# Side-chain swaps in an antibody Fv against a PIN domain nuclease

The target was a toxin-antitoxin PIN domain nuclease from the FCB group.

Target sequence: MNILLDTHILIWSIVDPDQIPKPILNKIEDSGNKVYVSYITLWEIALKQSIGKLDLKGFDIKDLPDFCIQQGFEFISLESSDSLGISNLPSKENHRDPFDRMLIVQAKNRDYFFASVDEKMDQYRADGLKLLNS

Starting Fv, numbered sequentially along each chain: VH: EVQLVESGGGLVQPGGSLRLSCAASGYTFSYHHINWVRQAPGKGLEWMGWIRTRILNTIYADSVKGRFTFSLDTSKSTAYLQMNSLRAEDTAVYYCARWYSIFALDYWGQGTLVTVSS VL: DIQMTQSPSSLSASVGDRVTITCKASQNVNRGLAWYQQKPGKAPKALIYSVDYLLSGVPYRFSGSGSGTDFTLTISSLQPEDFATYYCQQSRPFIATFGQGTKVEIK

Computed backbone of the complex, before any changes:
């Protein structure tokens, strides 16, 4: 299967991999699966660190691309269909995070499973999101 | 408590083979890289590489490429180091160590001695 | 390959002394630098990661500093249990290269 990581899963893989739930980790570690990281996630990490909202325990974000490659993760770029596709993603009163919503669009556009621990993601199943949770 | 226990060291003749084991407990084995580090008598630490559960995610130091092979048995939470074509300069204490993400080798086994001598 | 060079190779010091050990990388390793302590007959013990972050349970008399290629481990007031060999290690990009070690001996 093809799996897109949310930003928290990637952050945990860097600073605290024991926080990743076993069902998600088992799918990420399965050699039959491809694991993707969006450049939107890299942007979110860089932004949040720059404003003091993210502690990577001294990890240098310049090493993020090499870290992801060493983990066997592949990158996805931002396409125009991703950027424009957010206009077709129904609003949710209890979920407004623009980074998460962009990732949801990217996962939908590619028919990827989305790996996240956020319970609010379940409401996007009705919009065609495939979730990697158990 | 996290524990790593090496075994399988001993005396072997040049050109011989030996397999070391690293039994892990107290954590989720598949989350972390298992590193092999050796230390020749009176010398410093030499990193040999690491392995984790994902296939194709193994790195070897140049000094051991081709002669040494890392493997895992996740059902036993055990890492293995297969050493072939052993030479006198491979005489060392061999450690396995857990790499907690990318930060440090935070847990080490006690080491097992390999002596390569005629 | 990145080479890590420690200075000095050995030093003698008394309990209560301030001890400084340096580590030089042959190329920029960003913040991918850790420090280890090893006592004779024992496995190494990690002290510091990411240049200056102490591992849990490591006394505050240990500190790290530096960036890029030049790094320092400082012991502010040497204790009897601190007589050991110290290693720096770089981990960028996931290749662990150790320095040759610095032995701290009782004077």
């Amino acid at each position: 299967m093809n799996i897109l990581l949310d930003t928290h899963i990637l952050i945990w893989s860097i600073v605290d991999p024991d926080q990743i739930p076993k069902p998600i980790l088992n799918k990420i570690e399965d050699s039959g699966n491809k694991v993707y990281v969006s450049y939107i996630t890299l942007w979110e990490i860089a932004l949040k660190q720059s404003i003091g909202k993210l502690d990577l325990k001294g990890f240098d974000i310049k090493d993020l691309p090499d870290f992801c490659i060493q983990q066997g993760f592949e990158f996805i770029s931002l396409e125009s269909s991703d950027s424009l596709g957010i206009s077709n993603l129904p609003s949710k009163e209890n979920h407004r995070d623009p980074f998460d919503r962009m990732l949801i669009v990217q996962a939908k556009n590619r028919d990827y499973f989305f790996a996240s621990v956020d319970e609010k993601m379940d409401q996007y199943r009705a919009d065609g999101l495939k979730l990697l949770n158990s | 408590e996290v524990q790593l226990v090496e075994s399988g060291g001993g005396l072997v003749q040049p050109g011989g083979s030996l397999r070391l084991s690293c039994a892990a407990s107290g954590y989720t084995f598949s989350y972390h890289h298992i590193n092999w580090v050796r230390q020749a008598p009176g010398k410093g630490l030499e990193w040999m590489g690491w392995i984790r559960t994902r296939i194709l995610n193994t790195i070897y130091a140049d000094s051991v490429k081709g002669r040494f092979t890392f493997s895992l048995d996740t059902s036993k939470s055990t890492a293995y180091l297969q050493m072939n074509s052993l030479r006198a300069e491979d005489t060392a204490v061999y450690y396995c160590a857990r790499w907690y993400s990318i930060f440090a080798l935070d847990y080490w086994g006690q080491g097992t001695l390999v002596t390569v001598s005629s | 390959d990145i080479q890590m060079t420690q200075s000095p190779s050995s030093l003698s010091a008394s309990v209560g002394d301030r001890v400084t050990i340096t580590c030089k990388a042959s190329q920029n390793v960003n913040r991918g630098l850790a420090w280890y302590q090893q006592k004779p007959g024992k496995a190494p013990k990690a002290l510091i990661y990411s240049v200056d972050y102490l591992l849990s349970g490591v006394p505050y008399r240990f500190s790290g500093s530096g960036s890029g290629t030049d790094f320092t481990l400082t012991i502010s007031s040497l204790q009897p249990e601190d007589f050991a060999t110290y290693y720096c290690q770089q981990s960028r990009p996931f290749i662990a290269t150790f320095g040759q070690g610095t032995k701290v001996e009782i004077k």

All structures and binding outcomes here were computed, and none was measured.

## The heavy-chain loops and their light-chain neighbours

The first candidate, VH H32Y/I55L/S101A, was predicted to be deleterious. VH Y32 still touched target P17 but lost the histidine's hydrogen bond to D18, while VH A101 gave up bonds to the target backbone at S13 and I14. VH L55 only grazed target G72. The polar losses may have gone uncompensated, and the starting Fv remained the working design.

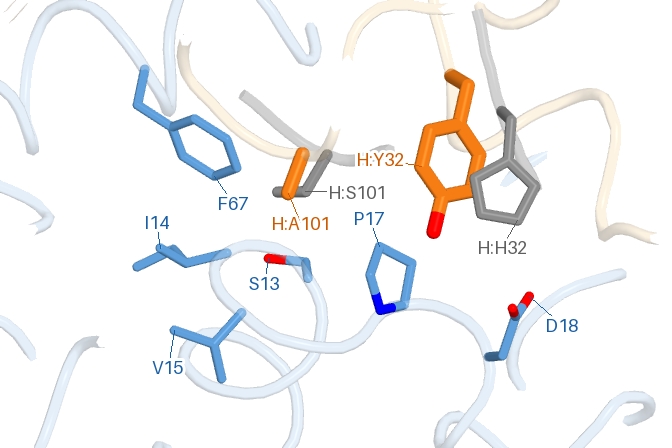
VH S101A/H32Y near target S13, I14, P17 and D18, with old side chains gray, new ones orange and target residues blue. Throughout, dashed lines are the polar contacts of just the one model drawn; only those that persist from model to model count as bonds in the text.

VH Y31F/T53S with VL P93K was expected to be a stronger binder and became the working design. In CDR-H1, tyrosine had touched target P17 and L25; phenylalanine also reached S13, I20, I28, Q71 and F73. Dropping the hydroxyl plausibly let the ring settle into this largely hydrophobic pocket, though that swap was not isolated. VH S53 kept the hydrogen bond to target E29, and VL K93 made no lasting contact.

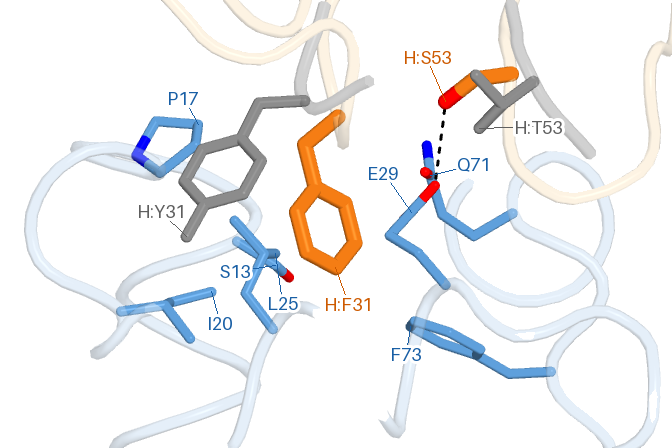
VH Y31F/T53S near target P17, L25, E29 and F73, with the old binder overlaid on the new pose.

Combining VH R52N/I102V with VL F94N gave a predicted weaker binder, which was dropped. VH N52 lost arginine's salt bridge to target E29 and hydrogen bond to Q71. Both VH V102 and VL N94 let go of target F67, so reduced hydrophobic cover may also have mattered.

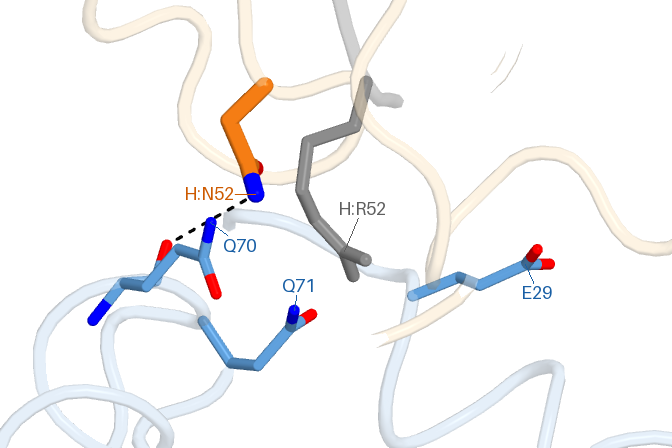
VH R52N beside target E29, Q70 and Q71.

VH H32D/R54G plus VL Y49K was predicted to be strongly deleterious. In CDR-H2, VH R54 had hydrogen-bonded to the target backbone at I28, Q71 and G72, a network glycine could not replace. VH D32 lost target P17 and D18, perhaps through charge repulsion, and framework residue VL K49 only brushed target K57.

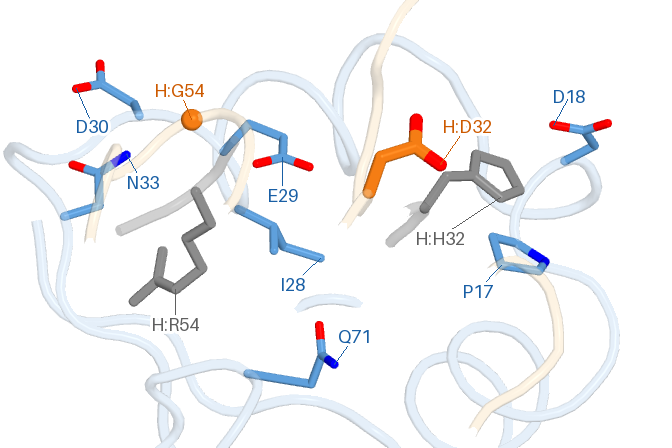
VH R54G/H32D with target P17, D18, I28 and Q71.

Next, VH S30T with VL N30E/S50D was expected to be a much weaker binder. VH S30 had rested against target L25 and E29, while VL N30 and S50 had hydrogen-bonded to target D60 and K57, respectively. No reliable pose emerged, so contacts could not explain the result.

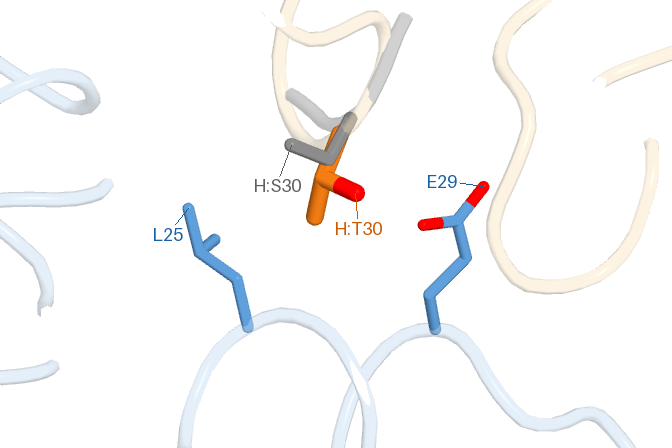
VH S30T with target L25 and E29.

## CDR-H3 and the surface around target P17

For VH R52Y/R98I/Y100E, the prediction was strongly deleterious. VH Y100 had hydrogen-bonded to target D16 and leaned on P17; glutamate instead put negative charge near target D18, probably an unfavorable pairing. VH Y52 kept target Q71 but lost the E29 salt bridge, and VH I98 made no steady contact.

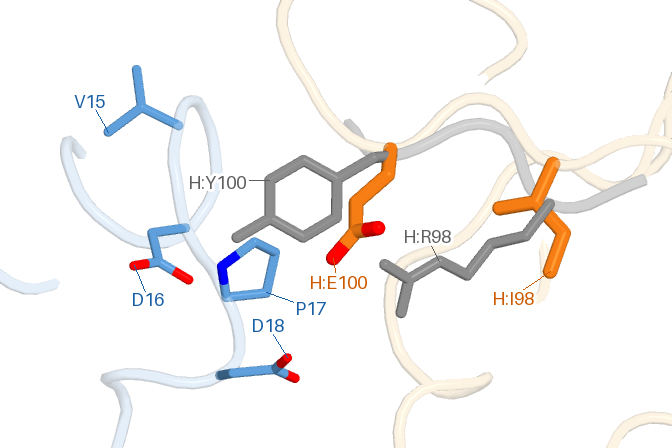
VH Y100E/R98I near target D16, P17 and D18.

VH Y100L/S101A/I102T was predicted to be beneficial and was carried forward. VH L100 lay against target I14, V15 and P17, while VH A101 traded a backbone hydrogen bond for contact with target F59 and F67. VH T102 largely withdrew from those rings. Nonpolar packing apparently suited this patch, although VH S101A had also appeared in a losing candidate, so context may have mattered.

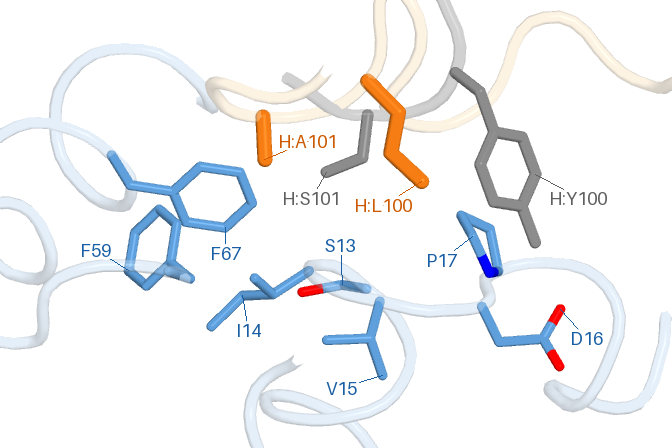
VH Y100L/S101A among target I14, V15, P17, F59 and F67.

## CDR-L1 and the charged rim

VH H33A with VL N30D yielded an expected stronger binder, the new working design. VL D30 formed a salt bridge with target K62, which asparagine had only skimmed, despite sitting near target D60. VH A33 shed faint contacts with target Q70 and Q71, and VH R52 shifted from target E29 and Q71 onto Q70. Either the new charge pair or that rearrangement could have helped.

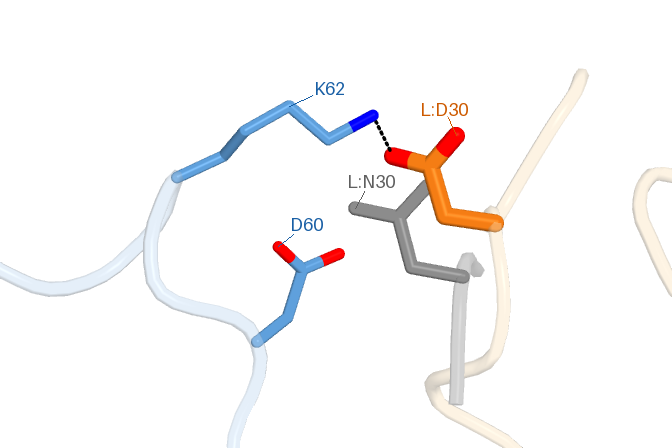
VL N30D beside target D60 and K62.

VH I55L with VL D30S/G32R was predicted to be deleterious. VL R32 gained salt bridges to target D63 and D66, but VL S30 lost the one to K62. VH L55 moved from target G72 to S31, and VH F31 lost target I28 and Q71. The new charge pairs seemingly could not offset these changes.

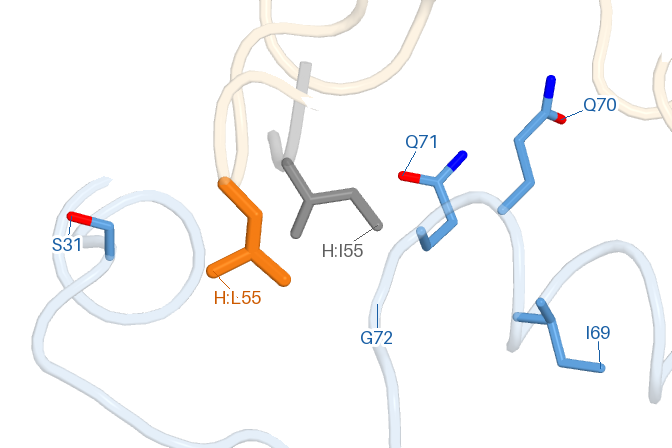
VH I55L near target S31 and G72.

## CDR-H1, CDR-H2 and the helix ending at target Q71

A much weaker binder was expected from VH F31T/R54Q. The small threonine retained only target P17 and L25 from the pocket. Glutamine rested on target E29 without reproducing arginine's backbone bonds to I28, N33, Q71 and G72. Both losses probably contributed.

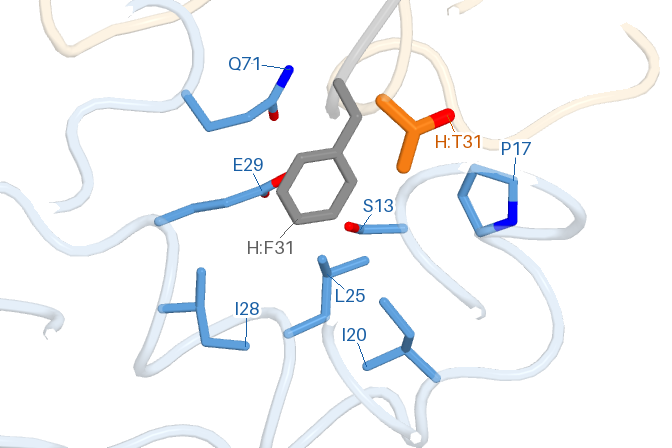
VH F31T among target P17, I20, L25 and I28.

VH F31M/W50N plus VL Y53D came out as deleterious in the prediction. VH M31 gained a backbone hydrogen bond to target Q71 but missed I20, I28 and F73, suggesting that a flexible chain filled the pocket less well than a ring. VH N50 lost target Q70, and VL D53 surrendered most of tyrosine's contact with target K57 and G58.

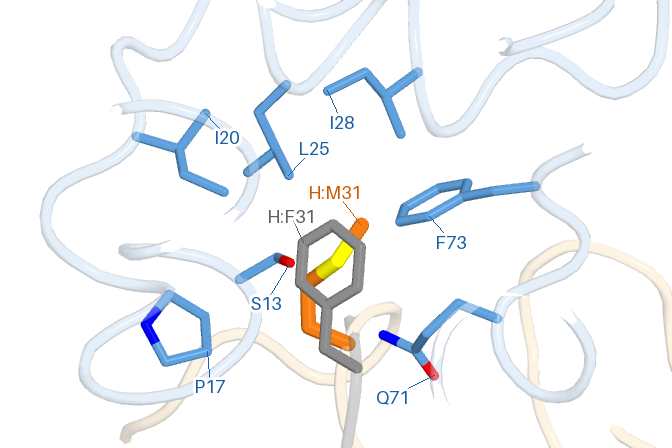
VH F31M with target I20, I28, Q71 and F73.

Pairing VH R54V with VL K93N was expected to weaken binding. Valine's side chain could not donate hydrogen bonds and merely grazed target I28, E29 and Q71. Since VL K93 had hardly touched the target, the missing arginine was the likelier cause.

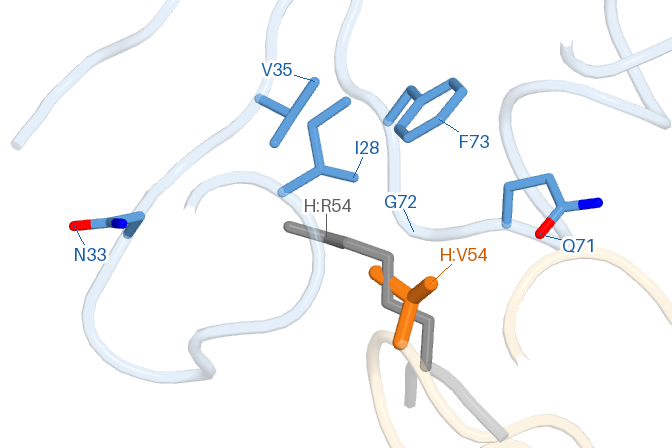
VH R54V near target I28, N33, Q71 and G72.

VH T102V with VL Y49W/F94W was predicted to be deleterious. VH V102 settled against target F59, and VL W94 reached the same residues as phenylalanine. VL W49 touched target K57 but lost tyrosine's bond to its backbone, while VH T28 lost target P17 and D18. The contacts singled out no one swap.

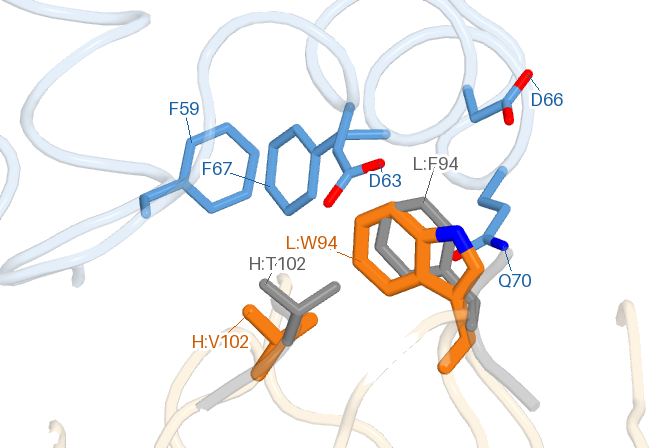
VL F94W and VH T102V beside target F59, D63, F67 and Q70.

VH R52F/A101G was expected to be a far weaker binder, leaving the working design unchanged. VH F52 touched target Q71 as well as Q70, but VH G101 kept only faint contact with F59 and F67, and VH F31 lost target Q71 and F73. Removing alanine's methyl group may have cost packing and loosened CDR-H3.

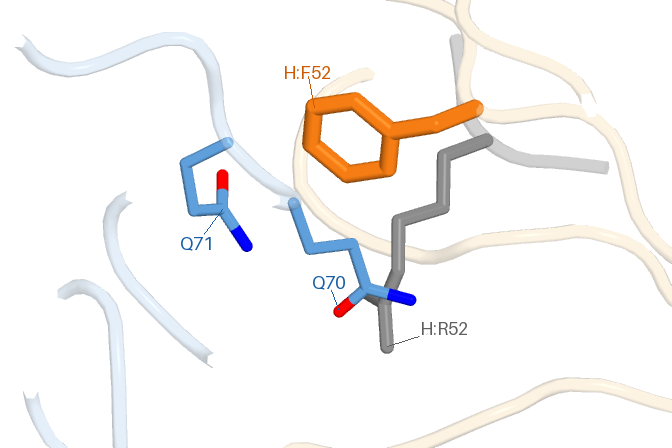
VH R52F beside target Q70 and Q71.

## The whole interface

The best design, predicted to bind far more strongly than the start, carried VH Y31F/H33A/T53S/Y100L/S101A/I102T and VL N30D/P93K.

Final sequence: VH: EVQLVESGGGLVQPGGSLRLSCAASGYTFSFHAINWVRQAPGKGLEWMGWIRSRILNTIYADSVKGRFTFSLDTSKSTAYLQMNSLRAEDTAVYYCARWLATFALDYWGQGTLVTVSS VL: DIQMTQSPSSLSASVGDRVTITCKASQNVDRGLAWYQQKPGKAPKALIYSVDYLLSGVPYRFSGSGSGTDFTLTISSLQPEDFATYYCQQSRKFIATFGQGTKVEIK

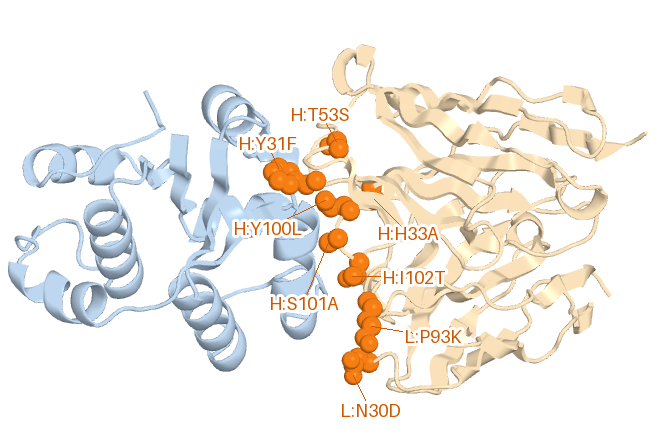
The final complex, with the target pale blue, the binder pale orange and side chains changed from the start as orange spheres.

Because swaps came in groups, preferences at single positions remained inferences. The predictions favored phenylalanine at VH 31 for the pocket around target I20, L25 and F73, and arginine at VH 54 to bond the adjacent backbone. In CDR-H3 they favored nonpolar VH L100, A101 and F103 over target I14, V15, F59 and F67. Around the edge, they favored acidic VL D30 near target K62, VL Y49 and Y53 by target K57, and aromatic VH W50 and VL F94 against target Q70.

They disfavored candidates that removed the VH 31 ring, replaced VH R52 or R54, put acids at VH 32 or 100 near target D18, or reduced VH 101 to glycine. Extra salt bridges did not guarantee a predicted gain.